# Designing a minibinder for a Streptosporangiaceae protein-tyrosine phosphatase

Target, a protein-tyrosine phosphatase from Streptosporangiaceae: MTAADLITPPGSRLGRRRFLTVTGTGLAGALLLPSAPARAATTGTEDPRTHFFDVEGSFNIRDIGWYSNRLGRRVKRGVVWRGAGLGRVTDLGLTQLATLGLTWDINLLSNRELAAGRPDRLPEGVQLFSAPVGDDSANPMPPTIDTTKPDAYVLQEFREYVTSPQSQASFGAAIRKIAGNGGRPVYIHCNSGTYRTGWTVALLMSLLGVDRAQIDTEFLLSNLTFGVNYAWPEYLDAGIDQARTTFGSLAGYLARGLGVDAATVYNLRRTLLA

Starting binder: MAKRFNEQAFMDLLDEFPEEGRELREAQRRAIRSGDPAARREFVRLLRESAREHKRQGRSVFEDDD

Predicted complex (target, then binder):
């Protein structure tokens, strides 16, 4: 089993299911907001809720560091930040962003969104890297998304992240940009920082050897931002299942679909693991 | 209970109503940092209240909310 196959056969999936469905003590389970009040917070050596960072004019911004991999190494803190778009960032928000020491802003917005929206506001010295996702989507995103169960459109969107040629090129380019950046801080975003950004982060964490339960924990933190179940682990399942269907495996998708080769994986692990 | 969520309306609410947005973001920060179910309920209550006010003006963060 390679690092790219860390989301593996049913055993790993069973652990994820058990973590989400049977334990109110699991971090991922605590991040799905119930119809009735939820109970105890989950255990861990660090609380990933502390990874959120305030930027006025944006939201959903957090550090993806701290999570441990199969070999006991941790994702470095302060290197990969993810969140919402930066087109509405205020002057105070720019000052806040500047404290992160970012070198690149990896923008996953589609070209259509870029043309229609506000350009990112960035601190001096931060460069823009455009990796657009969604221009070749068969259907526009509906204005609203179901929060009572996994939304059928979003499930299909995650499958299209895998099959779309633009999405393959862009997610691959984003991962290679991070791998080649020497462990310097970067920011990744789409619109709200939930789906396209969450897929990129899930793939990155998988390549670093982080287990599925921790990947779910990080993905579902977006639900705290919105106060509703906007993210569901089934969305990651849809993308992973599609990767297996189209490329034979998640590893096949990463290597042949995204162009994430052995050198890229080596550089990711060398620069992003503590 | 809201069954559907409008991401763009949420972003517009925060941008177009900055005083209200700062209050919501403060409640959100308290809910996230504390992990306290009561703080989370307060954030969600404030967000729903704000969303209902602006729904009458043609903006809807939530659909199928009563």
């Amino acid at each position: 089993m390679t690092a790219a196959d860390l989301i593996t056969p049913p055993g790993s999936r069973l652990g994820r299911r058990r973590f989400l469905t049977v334990t109110g003590t699991g971090l991922a389970g605590a991040l799905l907001l119930p119809s009735a009040p939820a109970r105890a917070a989950t255990t861990g050596t660090e609380d990933p809720r502390t990874h959120f960072f305030d930027v006025e004019g944006s939201f959903n911004i957090r550090d993806i560091g701290w999570y441990s991999n199969r070999l006991g190494r941790r994702v470095k803190r302060g290197v990969v930040w993810r969140g919402a778009g930066l087109g509405r960032v205020t002057d105070l928000g720019l000052t806040q962003l500047a404290t992160l020491g970012l070198t690149w802003d990896i923008n996953l917005l589609s070209n259509r969104e870029l043309a229609a929206g506000r350009p990112d506001r960035l601190p001096e010295g931060v460069q823009l890297f455009s990796a657009p996702v969604g221009d070749d989507s068969a259907n526009p995103m509906p204005p609203t998304i179901d929060t009572t169960k996994p939304d059928a459109y979003v499930l299909q969107e995650f499958r299209e992240y895998v099959t779309s040629p633009q999405s393959q090129a862009s997610f691959g380019a984003a991962i290679r940009k991070i791998a080649g950046n020497g462990g310097r801080p970067v920011y990744i975003h789409c619109n709200s920082g939930t789906y396209r950004t969450g897929w990129t982060v899930a793939l990155l964490m998988s390549l670093l050897g982080v287990d599925r339960a921790q990947i779910d924990t990080e993905f579902l933190l977006s639900n705290l931002t919105f106060g509703v179940n906007y993210a569901w682990p089934e969305y990651l399942d849809a993308g992973i299942d599609q990767a297996r269907t189209t490329f034979g495996s998640l590893a096949g998708y990463l290597a042949r679909g995204l162009g994430v080769d052995a050198a890229t994986v080596y550089n990711l692990r060398r620069t992003l693991l503590a | 209970m809201a069954k559907r969520f409008n991401e763009q309306a949420f972003m517009d609410l925060l941008d177009e109503f900055p005083e209200e947005g700062r209050e919501l973001r403060e409640a959100q920060r308290r809910a996230i940092r504390s992990g306290d179910p009561a703080a989370r309920r307060e954030f969600v209550r404030l967000l729903r209240e704000s969303a209902r006010e602006h729904k009458r003006q043609g903006r809807s963060v939530f659909e199928d909310d009563d």

All structures and binding outcomes described here are computational predictions, not measurements.

## The first helix and the C-terminal tail

What does E7K, a charge reversal in the binder's first helix, do to the starting design?

Prediction: The candidate is a poorer predicted binder. E7 hydrogen-bonds to the target's N191, S192 and Y230. Lysine still lies against S192 and Y230 but makes none of those bonds, which suggests that this polar site needs a hydrogen-bond acceptor such as a carboxylate. The starting sequence remains the working design.

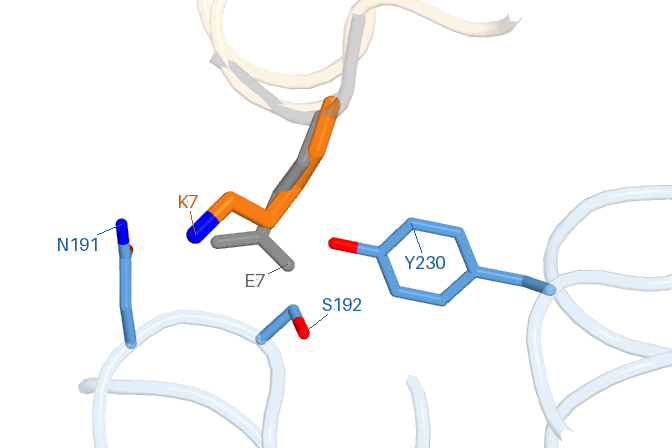
E7K beside target N191, S192 and Y230, with the old side chain in gray, the new one in orange and target residues in blue. Throughout, dashed lines are the polar contacts of just the one model drawn; the text goes by what most predictions agree on, which may be fewer bonds.

How does the binder respond to E63Y, in its C-terminal tail?

Prediction: Predicted affinity rises. The glutamate rests against target T144, whereas the tyrosine settles on V228, and binder L14 gains a contact with target F59. An aromatic ring can cover a nonpolar side chain more readily than a carboxylate can, which may account for the gain. E63Y joins the working design.

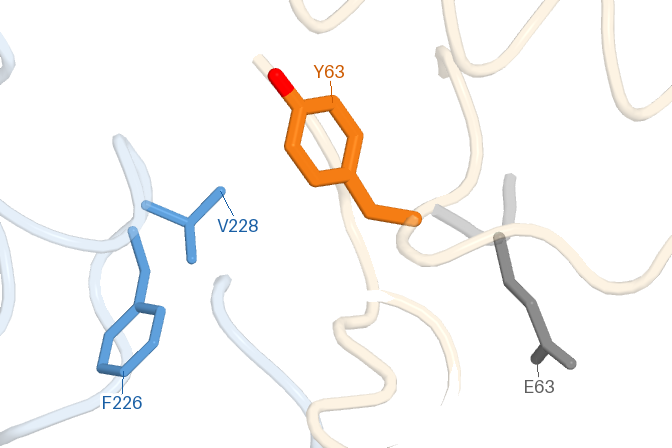
E63Y near target F226 and V228, with the old binder laid onto the new pose.

## The second and third helices

What follows from R40Y, in the third helix?

Prediction: Predicted affinity is essentially unchanged. In the working design, R40 touches target P34 and hydrogen-bonds to its backbone. Tyrosine instead contacts target L33 and L224 and bonds to the backbone of N223 and L224. Elsewhere, binder M1 and R4 gain contacts while Q28 loses its packing against target T225. The exchanges appear to balance, and R40 stays.

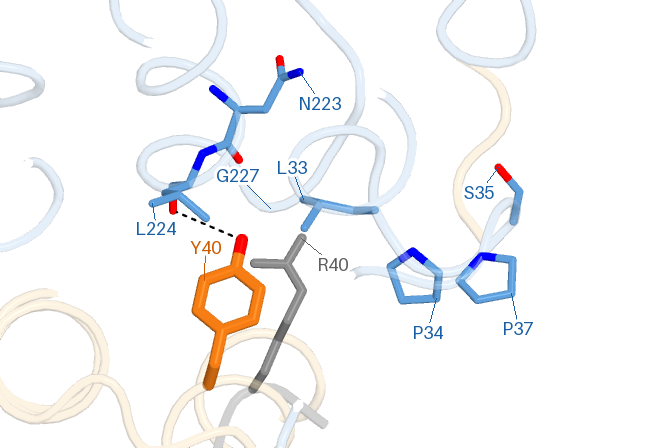
R40Y with target L33, P34, N223 and L224.

How does the combination R25E/R29Y/R59I fare?

Prediction: It is predicted to impair binding severely. The candidate has no reliable placement on the target, so only the old contacts can guide us. Binder R25 hydrogen-bonds to the backbone of target S58 and lies against target F59, R29 forms a salt bridge with target D54, and binder R59 has no lasting contact. Removing positive charges and adding a negative one near D54 is plausibly unfavorable, though the changes cannot be separated. None is kept.

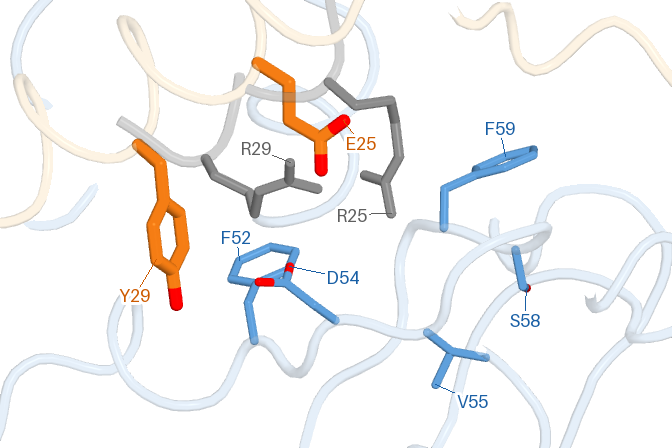
R25E and R29Y near target D54, S58 and F59, with the candidate laid onto the earlier pose.

What about R25N on its own?

Prediction: Predicted affinity falls sharply. Asparagine keeps neither the bond to target S58 nor the contact with F59, and binder I32 also parts from target R49. This single change shows that position 25 matters in its own right, probably because arginine is long enough to lie along the aromatic ring while donating a hydrogen bond to the backbone. The working design keeps R25.

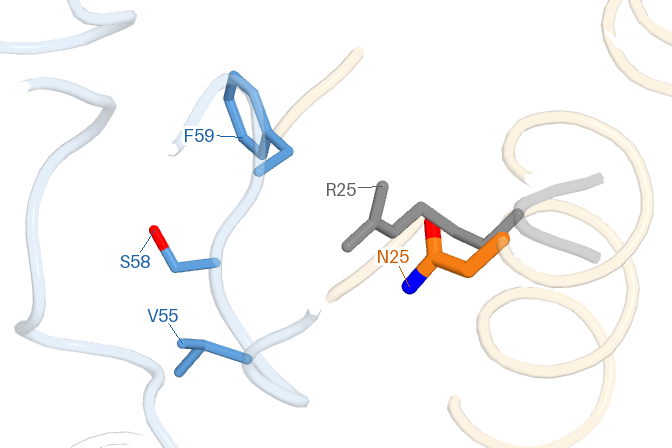
R25N beside target V55, S58 and F59.

Suppose R25E and R29Y are joined by a proline in the third helix: how does R25E/R29Y/R56P compare?

Prediction: This is a much poorer predicted binder. Its position on the target is uncertain. Binder R56 has no persistent target contact to lose, although proline could disturb its helix. The simplest reading is the loss shared with the earlier combination, that of the arginines facing target D54, S58 and F59. The candidate is set aside.

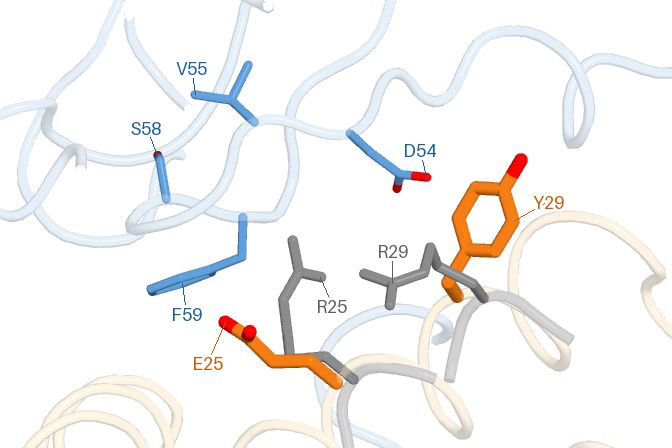
R25E and R29Y laid onto the earlier pose, alongside target D54, V55, S58 and F59.

What happens when position 40 takes an aliphatic side chain, in R40L?

Prediction: The change is predicted to impair binding greatly. Arginine's contacts with target P34 disappear, and leucine finds no stable partner in their place. Since tyrosine is tolerated, positive charge does not seem necessary. Arginine and tyrosine both offer a long reach and a hydrogen-bond donor, which leucine lacks, and that may be the distinction. R40 is retained.

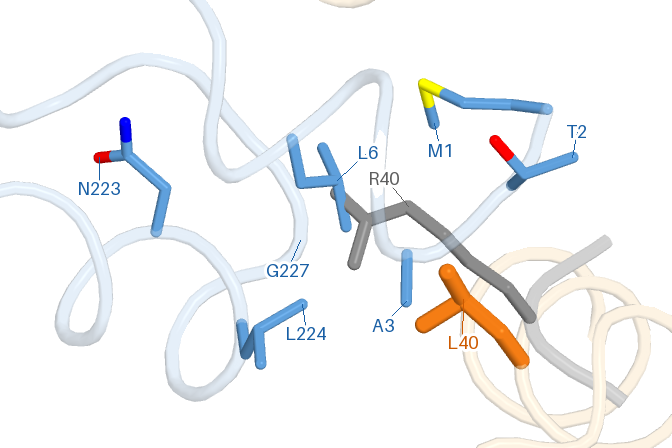
R40L with target residues including N223, L224 and G227.

How does Q8K/R25H/R29Q, which spans the first two helices, affect the design?

Prediction: Predicted affinity drops steeply. No dependable bound arrangement emerges. In the working design, Q8 hydrogen-bonds to target N191, R25 engages S58 and F59, and R29 pairs with D54. Histidine is shorter than arginine and mostly neutral, and glutamine cannot form a salt bridge, so several losses may contribute. The working design stands.

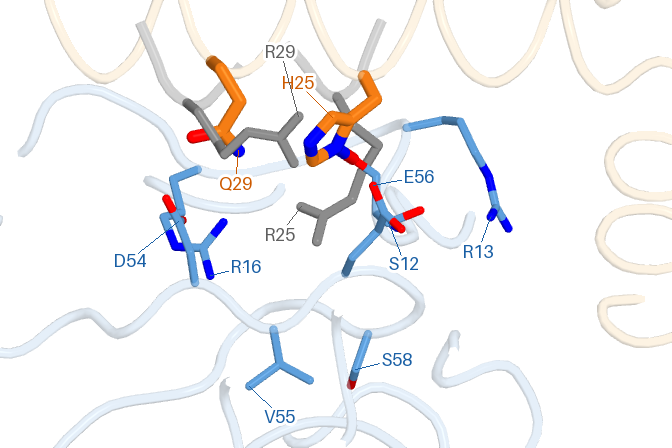
R25H and R29Q with target residues including D54, V55, E56 and S58.

What is the effect of I32D, in the second helix?

Prediction: The candidate is a far poorer predicted binder. Isoleucine nestles against target R49, F52 and L224, while the aspartate version cannot be placed with confidence. The nearby arginine might seem to invite an acid, but its neighbors are hydrophobic, and burying a carboxylate against them is likely to be costly. I32 stays.

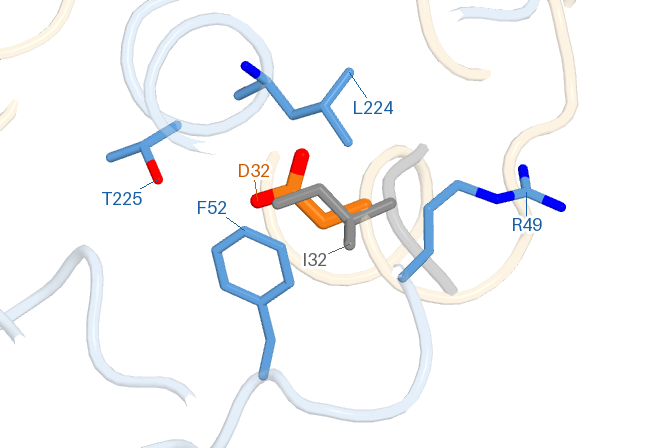
I32D laid onto the earlier pose, among target R49, F52, L224 and T225.

Where does K3D/Q8L/R25K leave the design?

Prediction: Predicted affinity falls a long way. The model settles on no trustworthy complex. Binder K3 normally hydrogen-bonds through its backbone to target T147 and rests on T148, and a leucine side chain cannot reproduce the bond from Q8 to target N191. Lysine preserves the charge at position 25 but lacks arginine's flat guanidinium group. With the other changes present, this does not establish whether lysine alone would serve. All are discarded.

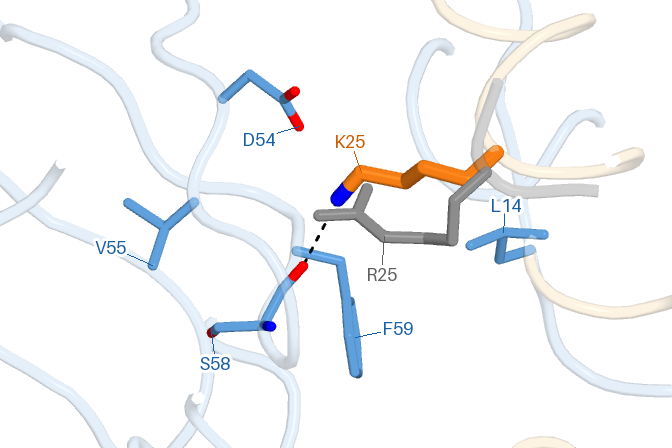
R25K near target D54, V55, S58 and F59.

## Charged and outlying positions on the helices

What comes of D15E/E26R/R41E, with a change in each helix?

Prediction: Together they are predicted to improve binding. Like the aspartate before it, E15 forms salt bridges with target R88 and R118. Positions 26 and 41 have no steady contact with the target before or after, and binder L14 loses its contact with target F59. These contacts do not explain the gain. Glutamate's extra length might ease the pairing, or the charge swaps might act indirectly, but no change can be credited alone. All three enter the working design.

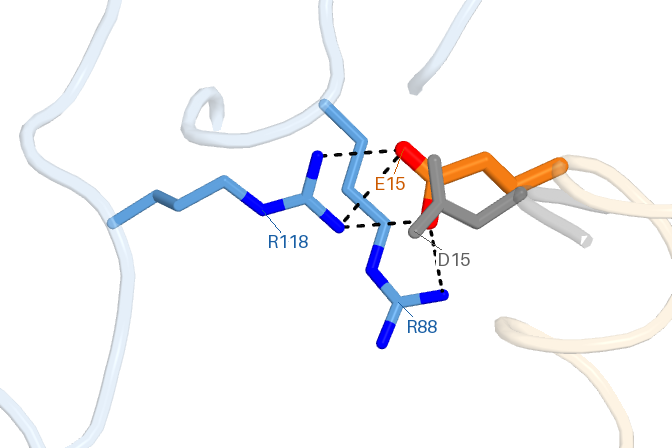
D15E beside target R88 and R118.

How does I32G/S34V/P37V, around the turn between the second and third helices, compare?

Prediction: It is a much poorer predicted binder. The binder shifts on the target. Glycine gives up the packing of I32 against target R49, F52 and L224 and makes a backbone hydrogen bond with H51. V34, at a previously unengaged position, touches target W66 and bonds to the backbone of D47, while position 37 remains unengaged. Binder R25 leaves target S58 and F59 for D54. Losing the isoleucine anchor may permit the shift, though the valines could contribute. The working design is unchanged.

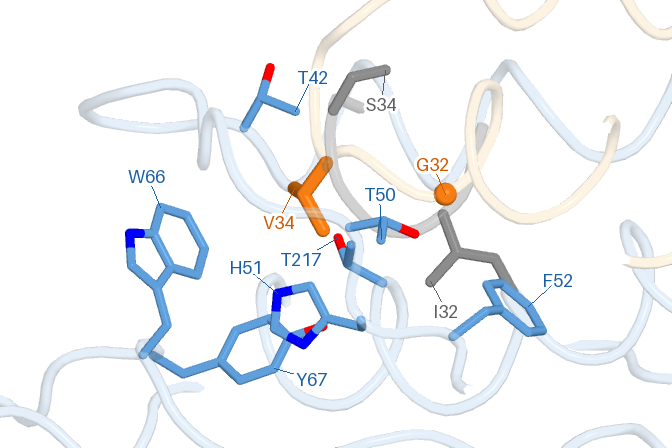
I32G and S34V near target T50, H51, F52 and W66, with the old binder laid onto the new pose.

## The N-terminal loop and its partners

What does A2F/R4M/I32F, which installs larger or less polar side chains, do?

Prediction: The set is predicted to impair binding heavily. Binder F2 keeps the backbone bond to target T147 and adds contact with V228, while Y63 moves from V228 to T144, perhaps displaced. M4 still lies along target T144, I145 and D146, but lacks arginine's hydrogen bonds to T144 and its salt bridge with D151. F32 retains target F52 and L224 and trades R49 for T225. Binder M11 and R25 also lose interactions. The added nonpolar surface apparently cannot offset these losses, and the candidate is dropped.

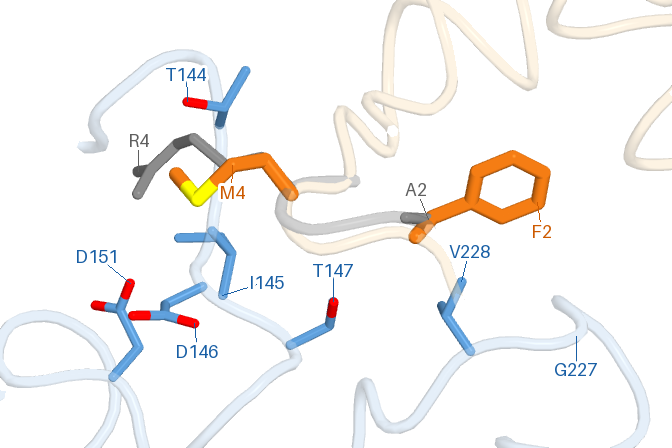
A2F and R4M with target T144, I145, D146, T147, D151 and V228.

How does the design respond to R4T/F5M/D12W?

Prediction: Predicted affinity falls markedly. The binder's location becomes uncertain. In the working design, R4 engages target T144 and D151, F5 sits against F226, V228 and Y230 while pairing its backbone with I145, and D12 forms a salt bridge with R88. The replacements remove the charges and the aromatic ring that suit those sites, and any of them could be responsible. None is carried forward.

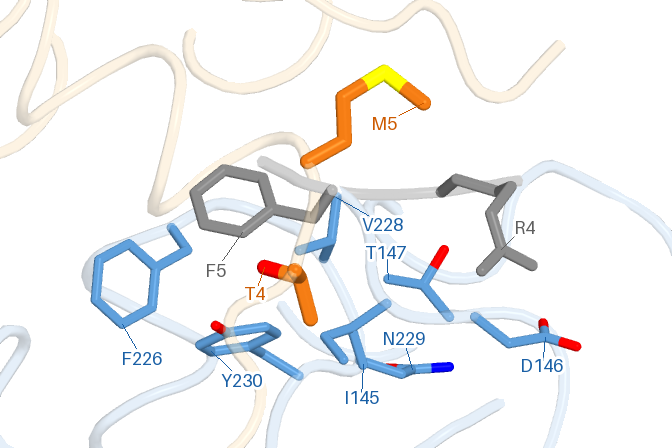
R4T and F5M laid onto the earlier pose, near target I145, D146, F226, V228 and Y230.

And what of R4Y/D12M/R25H?

Prediction: This candidate is a far poorer predicted binder. Y4 touches target T144 and D146 and bonds through its backbone to T147, but the T144 hydrogen bonds and D151 salt bridge are gone. M12 loses the pairing with target R88, as binder M11 loses its backbone bond there. H25 only grazes target S58 and F59, and lacks the salt bridge to D54 that R25 makes in the working design. A new contact between binder F43 and target T225 seems small compensation for the combined loss of charge pairs. The working design is kept.

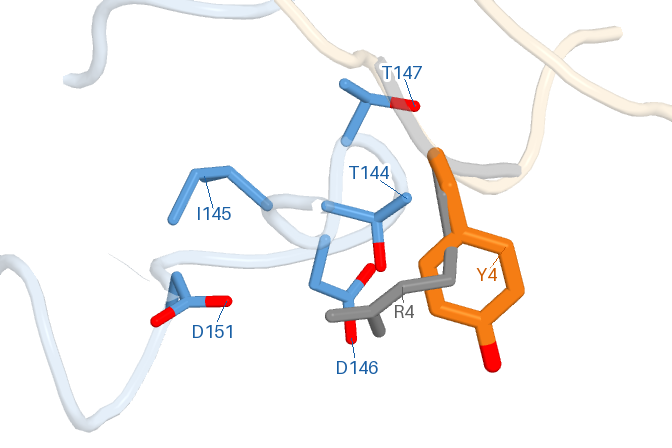
R4Y beside target T144, I145, D146, T147 and D151.

## The whole interface

The best design carries D15E/E26R/R41E/E63Y. It is a far better predicted binder than the start, and its interface is modelled with confidence.

Its sequence is: MAKRFNEQAFMDLLEEFPEEGRELRRAQRRAIRSGDPAAREEFVRLLRESAREHKRQGRSVFYDDD

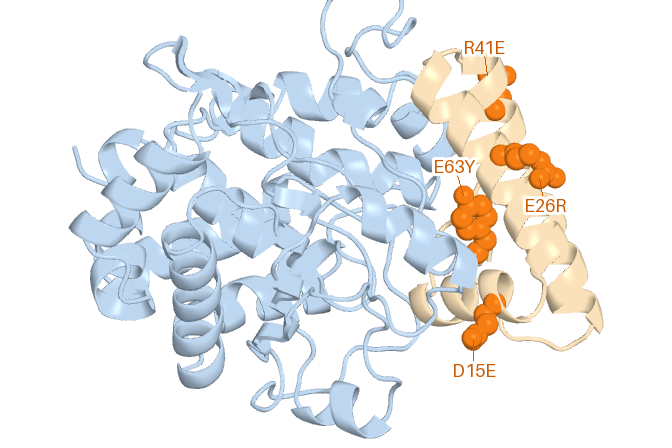
The final complex, with the target in pale blue, the binder in pale orange and the side chains that differ from the start as orange spheres.

The predictions favor a binder that combines hydrophobic anchors with well-matched polar contacts. Single changes give the clearest guidance: an acceptor such as E7 for target N191, S192 and Y230; arginine at 25 for D54, S58 and F59; a hydrophobic residue such as I32 against F52 and L224; and tyrosine at 63 on V228, where in the final model it also bonds to the backbone of F226 and G227. Position 40 accepts arginine or tyrosine, although its partners vary between models.

Other preferences rest on combined changes or on contacts alone. The binder's N-terminal loop pairs its backbone with target I145 and T147, with R4 reaching D151. Binder F5, F10 and M11 cover nonpolar surface that includes target F59 and F226. Acids at 12 and 15 meet target R88, with E15 also reaching R118, while binder R22, R29 and R33 face the acidic patch of E56 and D54.

The predictions disfavor lysine at 7, a short side chain at 25, an acid at 32 and leucine at 40, as well as combinations that trade the interface's salt bridges for nonpolar bulk.